# Fitting a helical minibinder to a putative pre-16S rRNA nuclease

How does a small protein grip a surface where greasy side chains lie among polar ones? That was the problem posed by the putative pre-16S rRNA nuclease of Pseudoclavibacter. Its site mixed leucines, valines and alanines, which favor burial, with glutamines and arginines, which need partners when they lose water.

The target sequence: MTGGVLLGIDVGRARIGVAGCDAGRLLAFPIETVHRDAGDGWRGRIVQLAEEYRAVAVVCGLPINLRGEHTPSTDDAIAVGQIIAARTGLPVRMLDERLTTNVAARQLRPSGRRRGRQRQVIDQQAAVAILQQALEIAGRTGELPGEPVAPAVEGGMATAPHSQEEQA

The starting binder, 67 residues long: SKERRRIALILQRFSMRQYRKAQKSNPFIRRAFKKFMKDFADLVAEEFPDDPEIQANVAEMKRLAKQ

Predicted complex (target, then binder):
């Protein structure tokens, strides 16, 4: 896998943890926690971070439960990944989080509204764990892991697929 | 709980490993990790104030973050 900066994303209900890596893709590091609001603010902030760090792709955690089932959190993370793909124009891959350090990091999150800084630290730790796992897999395989997602679009599956062989 | 304790230890070791790599990296990456290391050390120290293994790791995390 050739180099270039990646962003790692941990999607939570109220907040998104963001990590980055060096251009050589050896080390994931924390960047910030982006708060989700009712407006477009978090989308714009992710675009700014992707531009600031000159990211070439994004790895987003896919929070499937331990039985492999989708939950509302899974659907939300996929939707966020699709929005990021649309707004940044970057490839986005959804990386299965089961049995990762990220699952452990989420279990340490404090409940309630006290200690906002502690919540931000955990969100960023989770994003680092997701991205570091992706870097380690890519180092072994030569390719970024995870399932690609398409940019968010209107429901454009109305046309039939075409192939070169079917033109005749 | 025992599970949260185990998780805290895993994350402490992960964070220290990442930071030791960061010390060999450019100053920007090192600075990002330095702040993170201090904040995470405080978080686990407050949750596990009487755990000797966790507190030993907290001391090491803080020592690394001062470099």

Every structure and every effect on binding described here came from computation, with no experiment behind it.

## p.Arg4Trp

In the binder's first helix, Arg4 hydrogen-bonded to the backbone of target Gln107 and rested against Leu108. Carrying p.Arg4Trp, the binder was predicted to bind less well than the starting design. No reliable pose emerged, so poor accommodation of the bulky ring was only a guess.

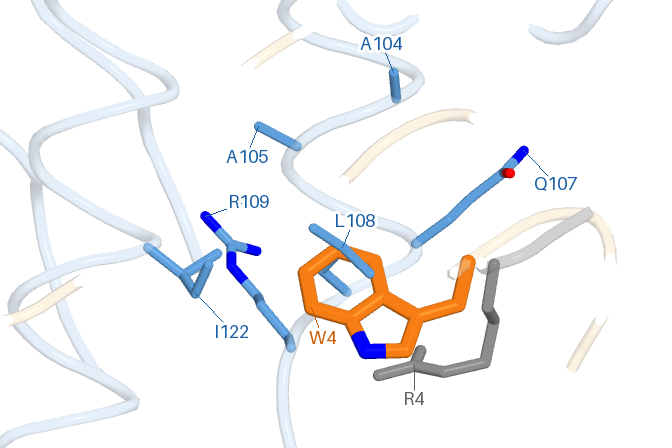
The p.Arg4Trp mutant is laid onto the earlier pose, with the old side chain gray, the new one orange, and target residues, including Gln107 and Leu108, blue. In every panel, a dashed line is a polar contact in that particular model; the text goes by what most predictions agree on, which may be fewer bonds.

## p.Phe40Val

In the second helix, p.Phe40Val shrank a side chain that touched target Val121. The predicted outcome for binding was a decline. The mutant's placement was uncertain, but valine may have been too short to fill the space.

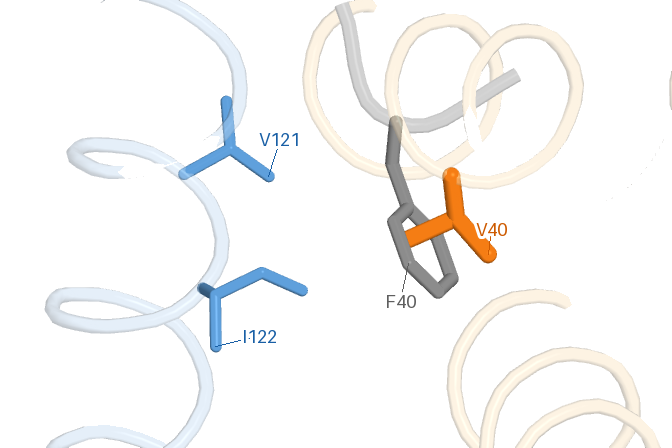
The p.Phe40Val mutation beside target Val121 and Ile122.

## p.Phe14His

The binder's Phe14, in the first helix, lay against target Gln125, Val128, Ala129 and Gln132. The modelled affinity of p.Phe14His seemed lower than that of the starting design. Its pose was unresolved; a polar ring plausibly suited the valine and alanine poorly.

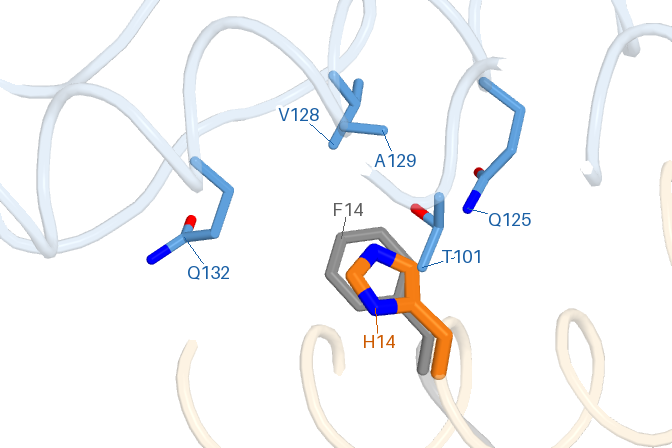
The p.Phe14His mutation near target Gln125, Val128, Ala129 and Gln132.

## p.Arg4Met

With p.Arg4Met, the binder gave up the charged group that bonded to target Gln107's backbone. The computed verdict was inconsequential. Methionine lay against Gln107 and Leu108, perhaps compensating through nonpolar contact, while binder Asp39 lost its salt bridge to target Arg117.

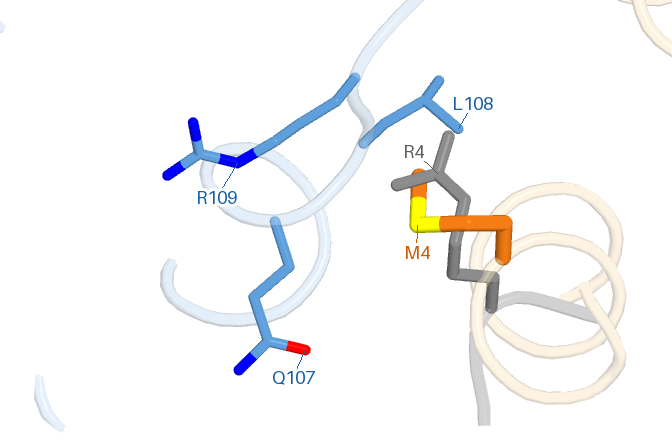
The p.Arg4Met mutation beside target Gln107 and Leu108.

## p.Arg4Lys

The p.Arg4Lys mutation kept a positive charge where arginine met target Gln107 and Leu108. The modelled complex seemed just as tightly bound. Lysine only grazed those residues, and binder Ser15 lost its hydrogen bond to target Gln125, suggesting that neither this bond nor arginine's was essential.

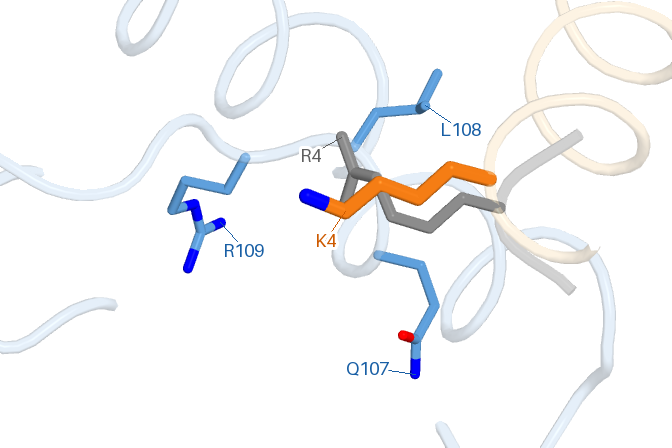
The p.Arg4Lys mutation beside target Gln107 and Leu108.

## p.Ser25Phe

In the loop between these helices, binder Ser25 just brushed target Leu27. Carrying p.Ser25Phe, the binder improved in predicted binding and became the best design so far. The ring reached target Asp22, Leu26 and Leu27, and covering the leucines probably outweighed the loss of binder Asp39's salt bridge.

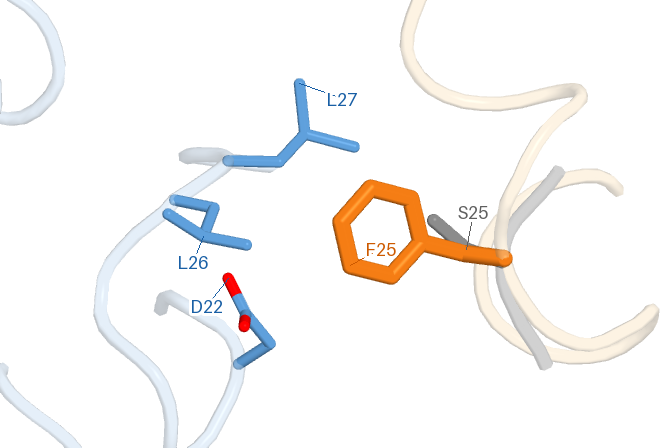
The p.Ser25Phe mutation with target Asp22, Leu26 and Leu27.

## p.Phe25Gly

Next, p.Phe25Gly removed the side chain covering target Asp22, Leu26 and Leu27. The computed outcome was a decline, so phenylalanine stayed. There was no dependable pose, though lost packing and a floppier loop were both plausible causes.

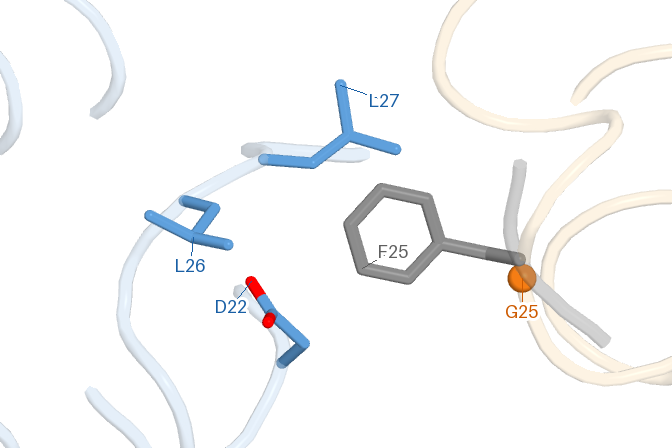
The p.Phe25Gly mutation with target Asp22, Leu26 and Leu27.

## p.Asp39Met

Binder Asp39, in the second helix, leaned on target Arg117 and Val121. The predicted affinity of p.Asp39Met about matched that of the best design so far. Methionine kept the same neighbors while binder Phe40 lost contact with target Leu108, so the extra hydrophobicity apparently bought little.

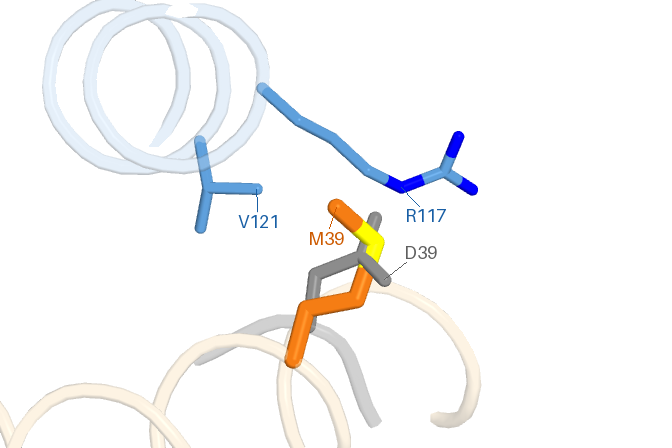
The p.Asp39Met mutation beside target Arg117 and Val121.

## p.Gln18Trp

From the first helix, binder Gln18 hydrogen-bonded to target Gln132 and the backbone of Ala28. For p.Gln18Trp, the computed verdict was detrimental. The mutant could not be placed reliably. An amide both donates and accepts hydrogen bonds, a role the large indole probably could not fill.

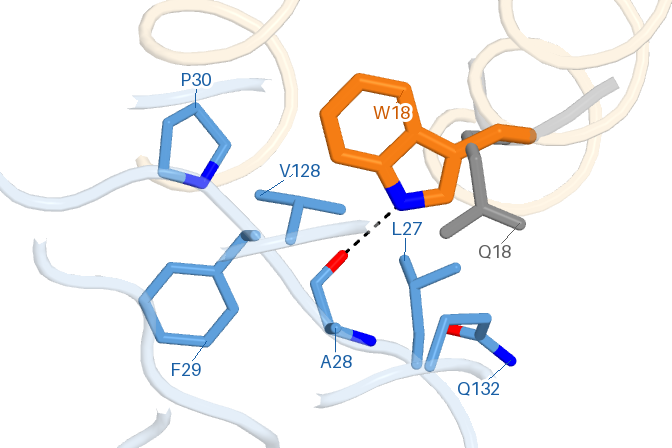
The p.Gln18Trp mutation among target residues including Ala28 and Gln132.

## p.Asp42Tyr

Binder Asp42, in the second helix, scarcely reached target Gln118. With p.Asp42Tyr, the modelled complex seemed about as tightly bound. Tyrosine found no lasting partner on the target, perhaps because it faced solvent.

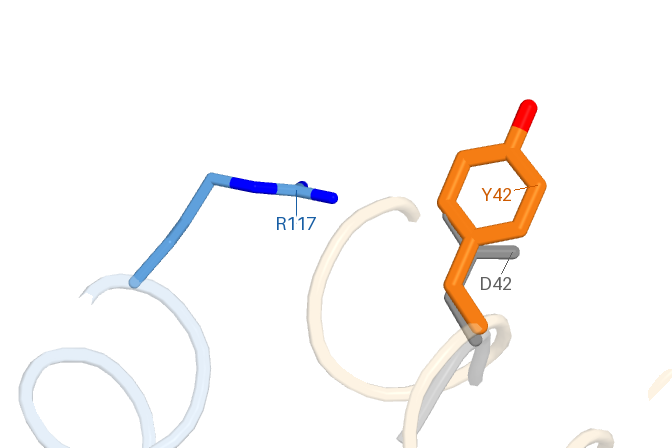
The p.Asp42Tyr mutation with target Arg117.

## p.Ser15Tyr

Binder Ser15, in the first helix, hydrogen-bonded to target Gln125. Carrying p.Ser15Tyr, the binder was impaired in predicted binding and had no trustworthy pose. Since that bond had vanished harmlessly before, crowding seemed the likelier cause.

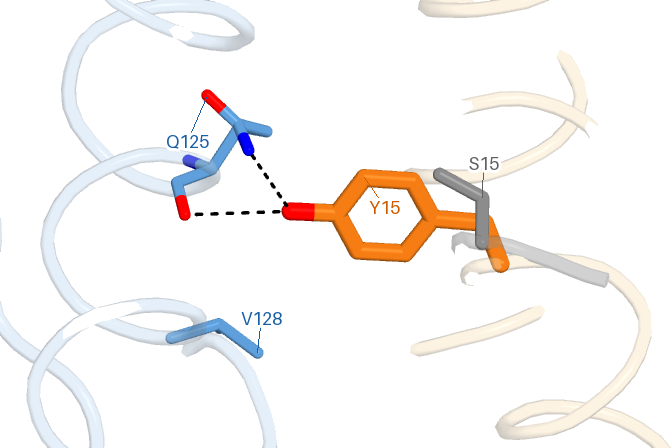
The p.Ser15Tyr mutation near target Gln125 and Val128.

## p.Phe25Met

The p.Phe25Met mutation put a flexible chain where the ring met target Asp22, Leu26 and Leu27. The predicted outcome was essentially no change. Methionine retained Asp22 and Leu27, while binder Gln18 lost its bond to target Ala28. A sizable nonpolar group apparently mattered more than aromaticity.

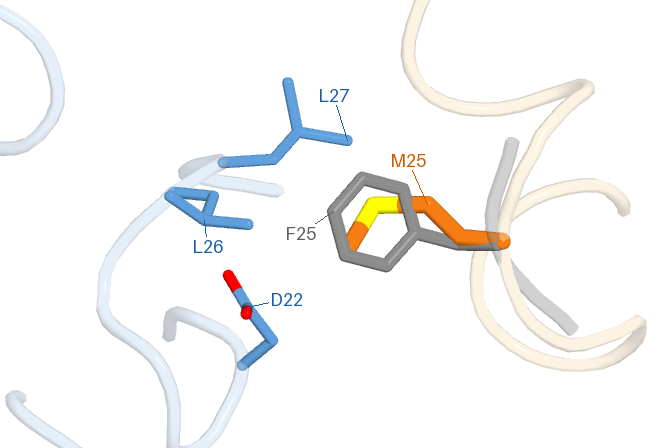
The p.Phe25Met mutation with target Asp22, Leu26 and Leu27.

## p.Asp42Gln

With p.Asp42Gln, a residue that skimmed target Gln118 lost its charge. Computed affinity seemed about the same. Glutamine made no persistent target contact, again suggesting a peripheral position, although binder Gln18 now touched target Leu27.

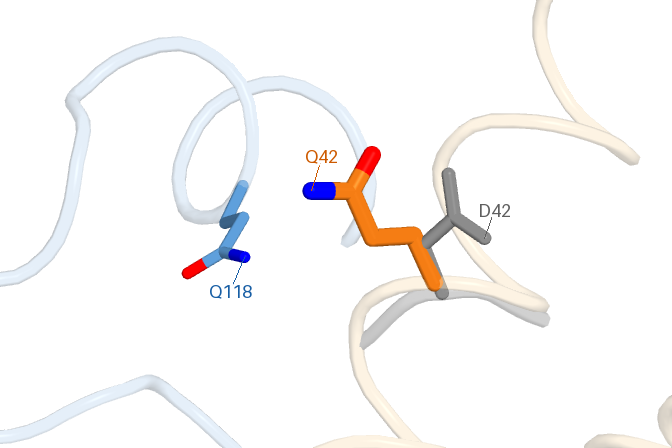
The p.Asp42Gln mutation with target Gln118.

## p.Glu46Thr

Late in the second helix, binder Glu46 formed a salt bridge with target Arg115 and a hydrogen bond with Gln118. The computed verdict on p.Glu46Thr was inconsequential. Threonine hardly reached Gln118, and binder Arg4, Ser15 and Gln18 lost hydrogen bonding, while Leu43 gained contact with target Pro110. Competition from water may have limited what those polar links were worth.

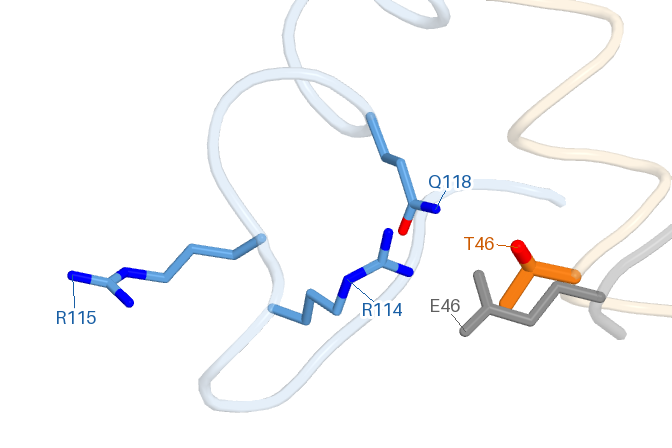
The p.Glu46Thr mutation near target Arg114, Arg115 and Gln118.

## p.Phe14His alongside Phe25

In the design carrying Phe25, p.Phe14His replaced a ring resting on target Val128 and Ala129. The complex was predicted to be more loosely bound. Again no pose was convincing, and again the result suggested a patch that preferred a nonpolar partner.

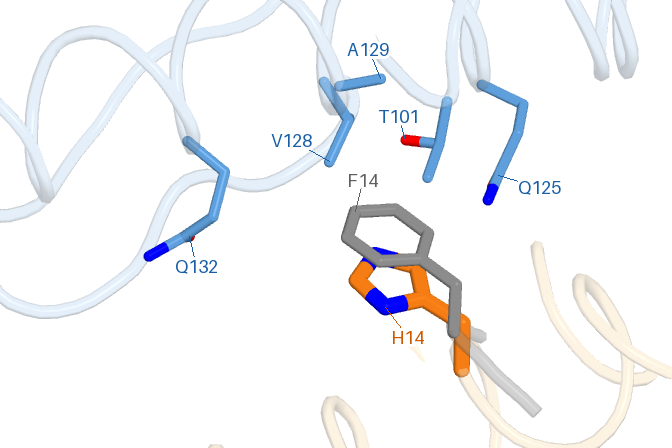
The p.Phe14His mutation among target residues including Val128 and Ala129.

## p.Arg4Trp alongside Phe25

Binder Arg4 now hydrogen-bonded to the backbones of target Gln107 and Leu108. Carrying p.Arg4Trp, the binder fell below the best design so far in predicted binding. Tryptophan touched Leu108 without those bonds, binder Ile7 lost Leu108, and Gln18 lost its bond to target Ala28. The ring may have disturbed neighboring packing more than a new salt bridge, from binder Glu47 to target Arg114, could repay.

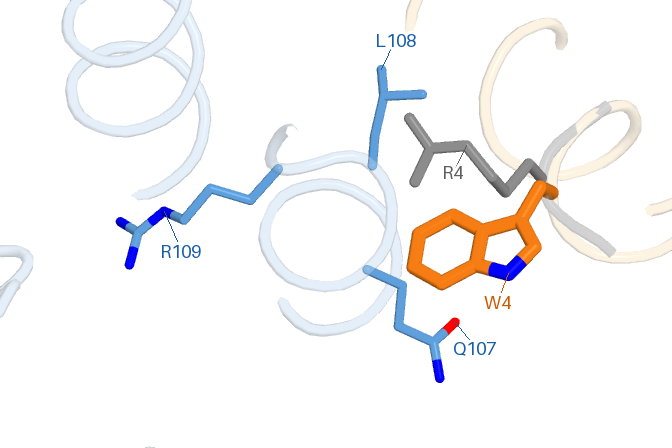
The p.Arg4Trp mutation beside target Gln107, Leu108 and Arg109.

## p.Phe36Leu

In the second helix, p.Phe36Leu trimmed a side chain seated against target Pro30, Val121 and Gln125. The predicted outcome was an improvement, and the mutation was carried forward. Leucine kept those contacts, while binder Ala32 reached target Pro30 and binder Phe33 reached target Val128, although Ser15 lost its hydrogen bond. The smaller residue perhaps let the helix settle closer.

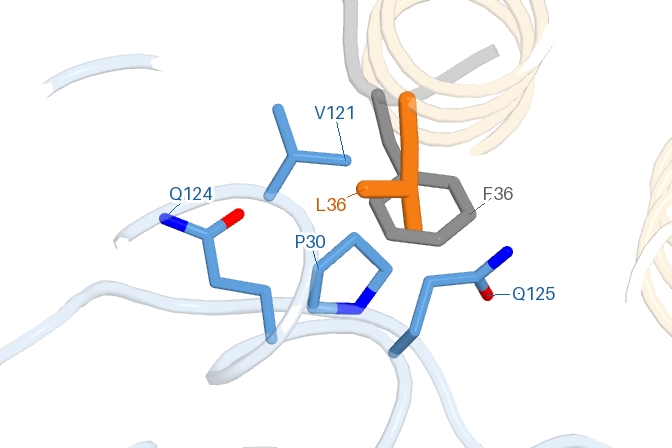
The p.Phe36Leu mutation with target Pro30, Val121, Gln124 and Gln125.

## p.Phe33Val

One helical turn away, binder Phe33 touched target Leu27, Ala28, Phe29, Pro30 and Val128. The predicted affinity of p.Phe33Val was far higher, making this mutant the best design so far. Valine retained only Phe29, but binder Leu36 gained target Gln124, and binder Leu43 gained target Val121. These contacts alone did not explain so large a gain; possibly the ring had propped the helix away from the target.

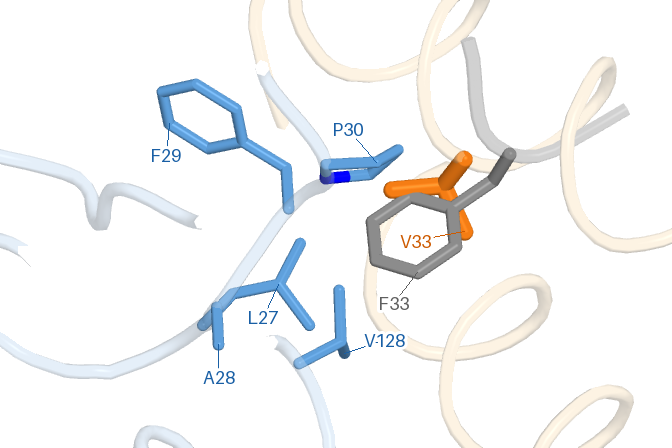
The p.Phe33Val mutation with target Leu27, Ala28, Phe29, Pro30 and Val128.

## p.Asn26Gly

In the binder's loop, Asn26 had no stable contact with the target. With p.Asn26Gly, the modelled complex seemed just as tightly bound, and asparagine stayed. Glycine likewise had no steady partner, which probably explained the indifference, although binder Glu47 gained a salt bridge to target Arg114.

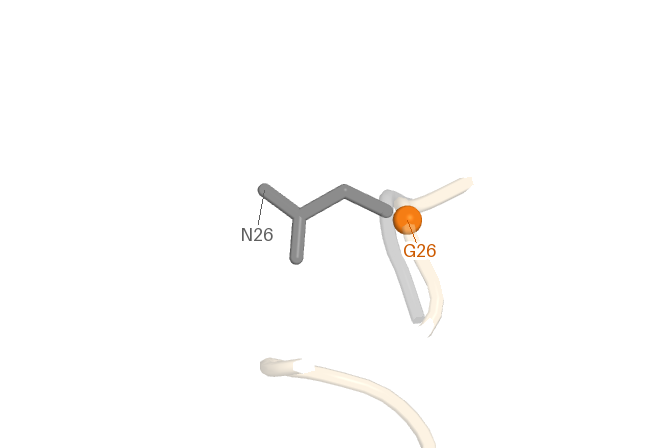
The p.Asn26Gly mutation, with no target residue near enough to draw.

## The design with p.Ser25Phe, p.Phe33Val and p.Phe36Leu

The best design overall carried these three mutations. Its interface was modelled with confidence, and its predicted binding was far better than that of the start.

Its sequence: SKERRRIALILQRFSMRQYRKAQKFNPFIRRAVKKLMKDFADLVAEEFPDDPEIQANVAEMKRLAKQ

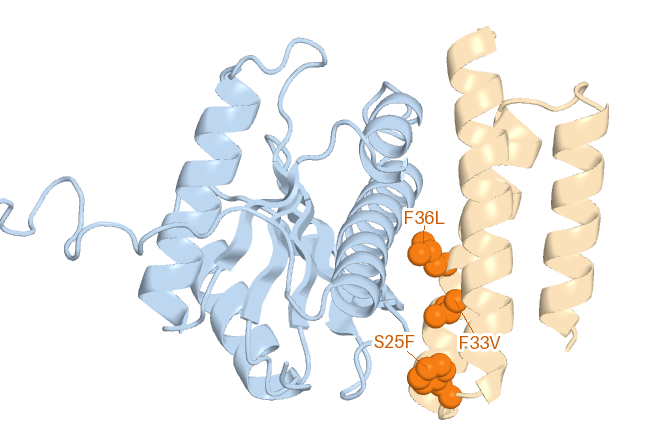
The whole final complex, with the target pale blue, the binder pale orange, and side chains differing from the start as orange spheres.

## What this target wanted from a binder

The predictions favored nonpolar side chains sized to their sites. Large ones suited binder position 14, with phenylalanine over target Val128 and Ala129; position 40, with phenylalanine against target Leu108, Val121 and Ile122; and position 25, with phenylalanine or methionine on target Leu27. Near target Phe29 and Pro30, smaller aliphatic residues did better, namely valine at 33 and leucine at 36, though valine was tested only with that leucine present.

Among polar residues, the predictions favored keeping binder Gln18, which linked target Ala28 and Gln132. They tolerated removing the charge at positions 4, 39, 42 and 46 individually. They argued against tryptophan at 4 or 18, tyrosine at 15, histidine at 14, valine at 40, and serine or glycine at 25.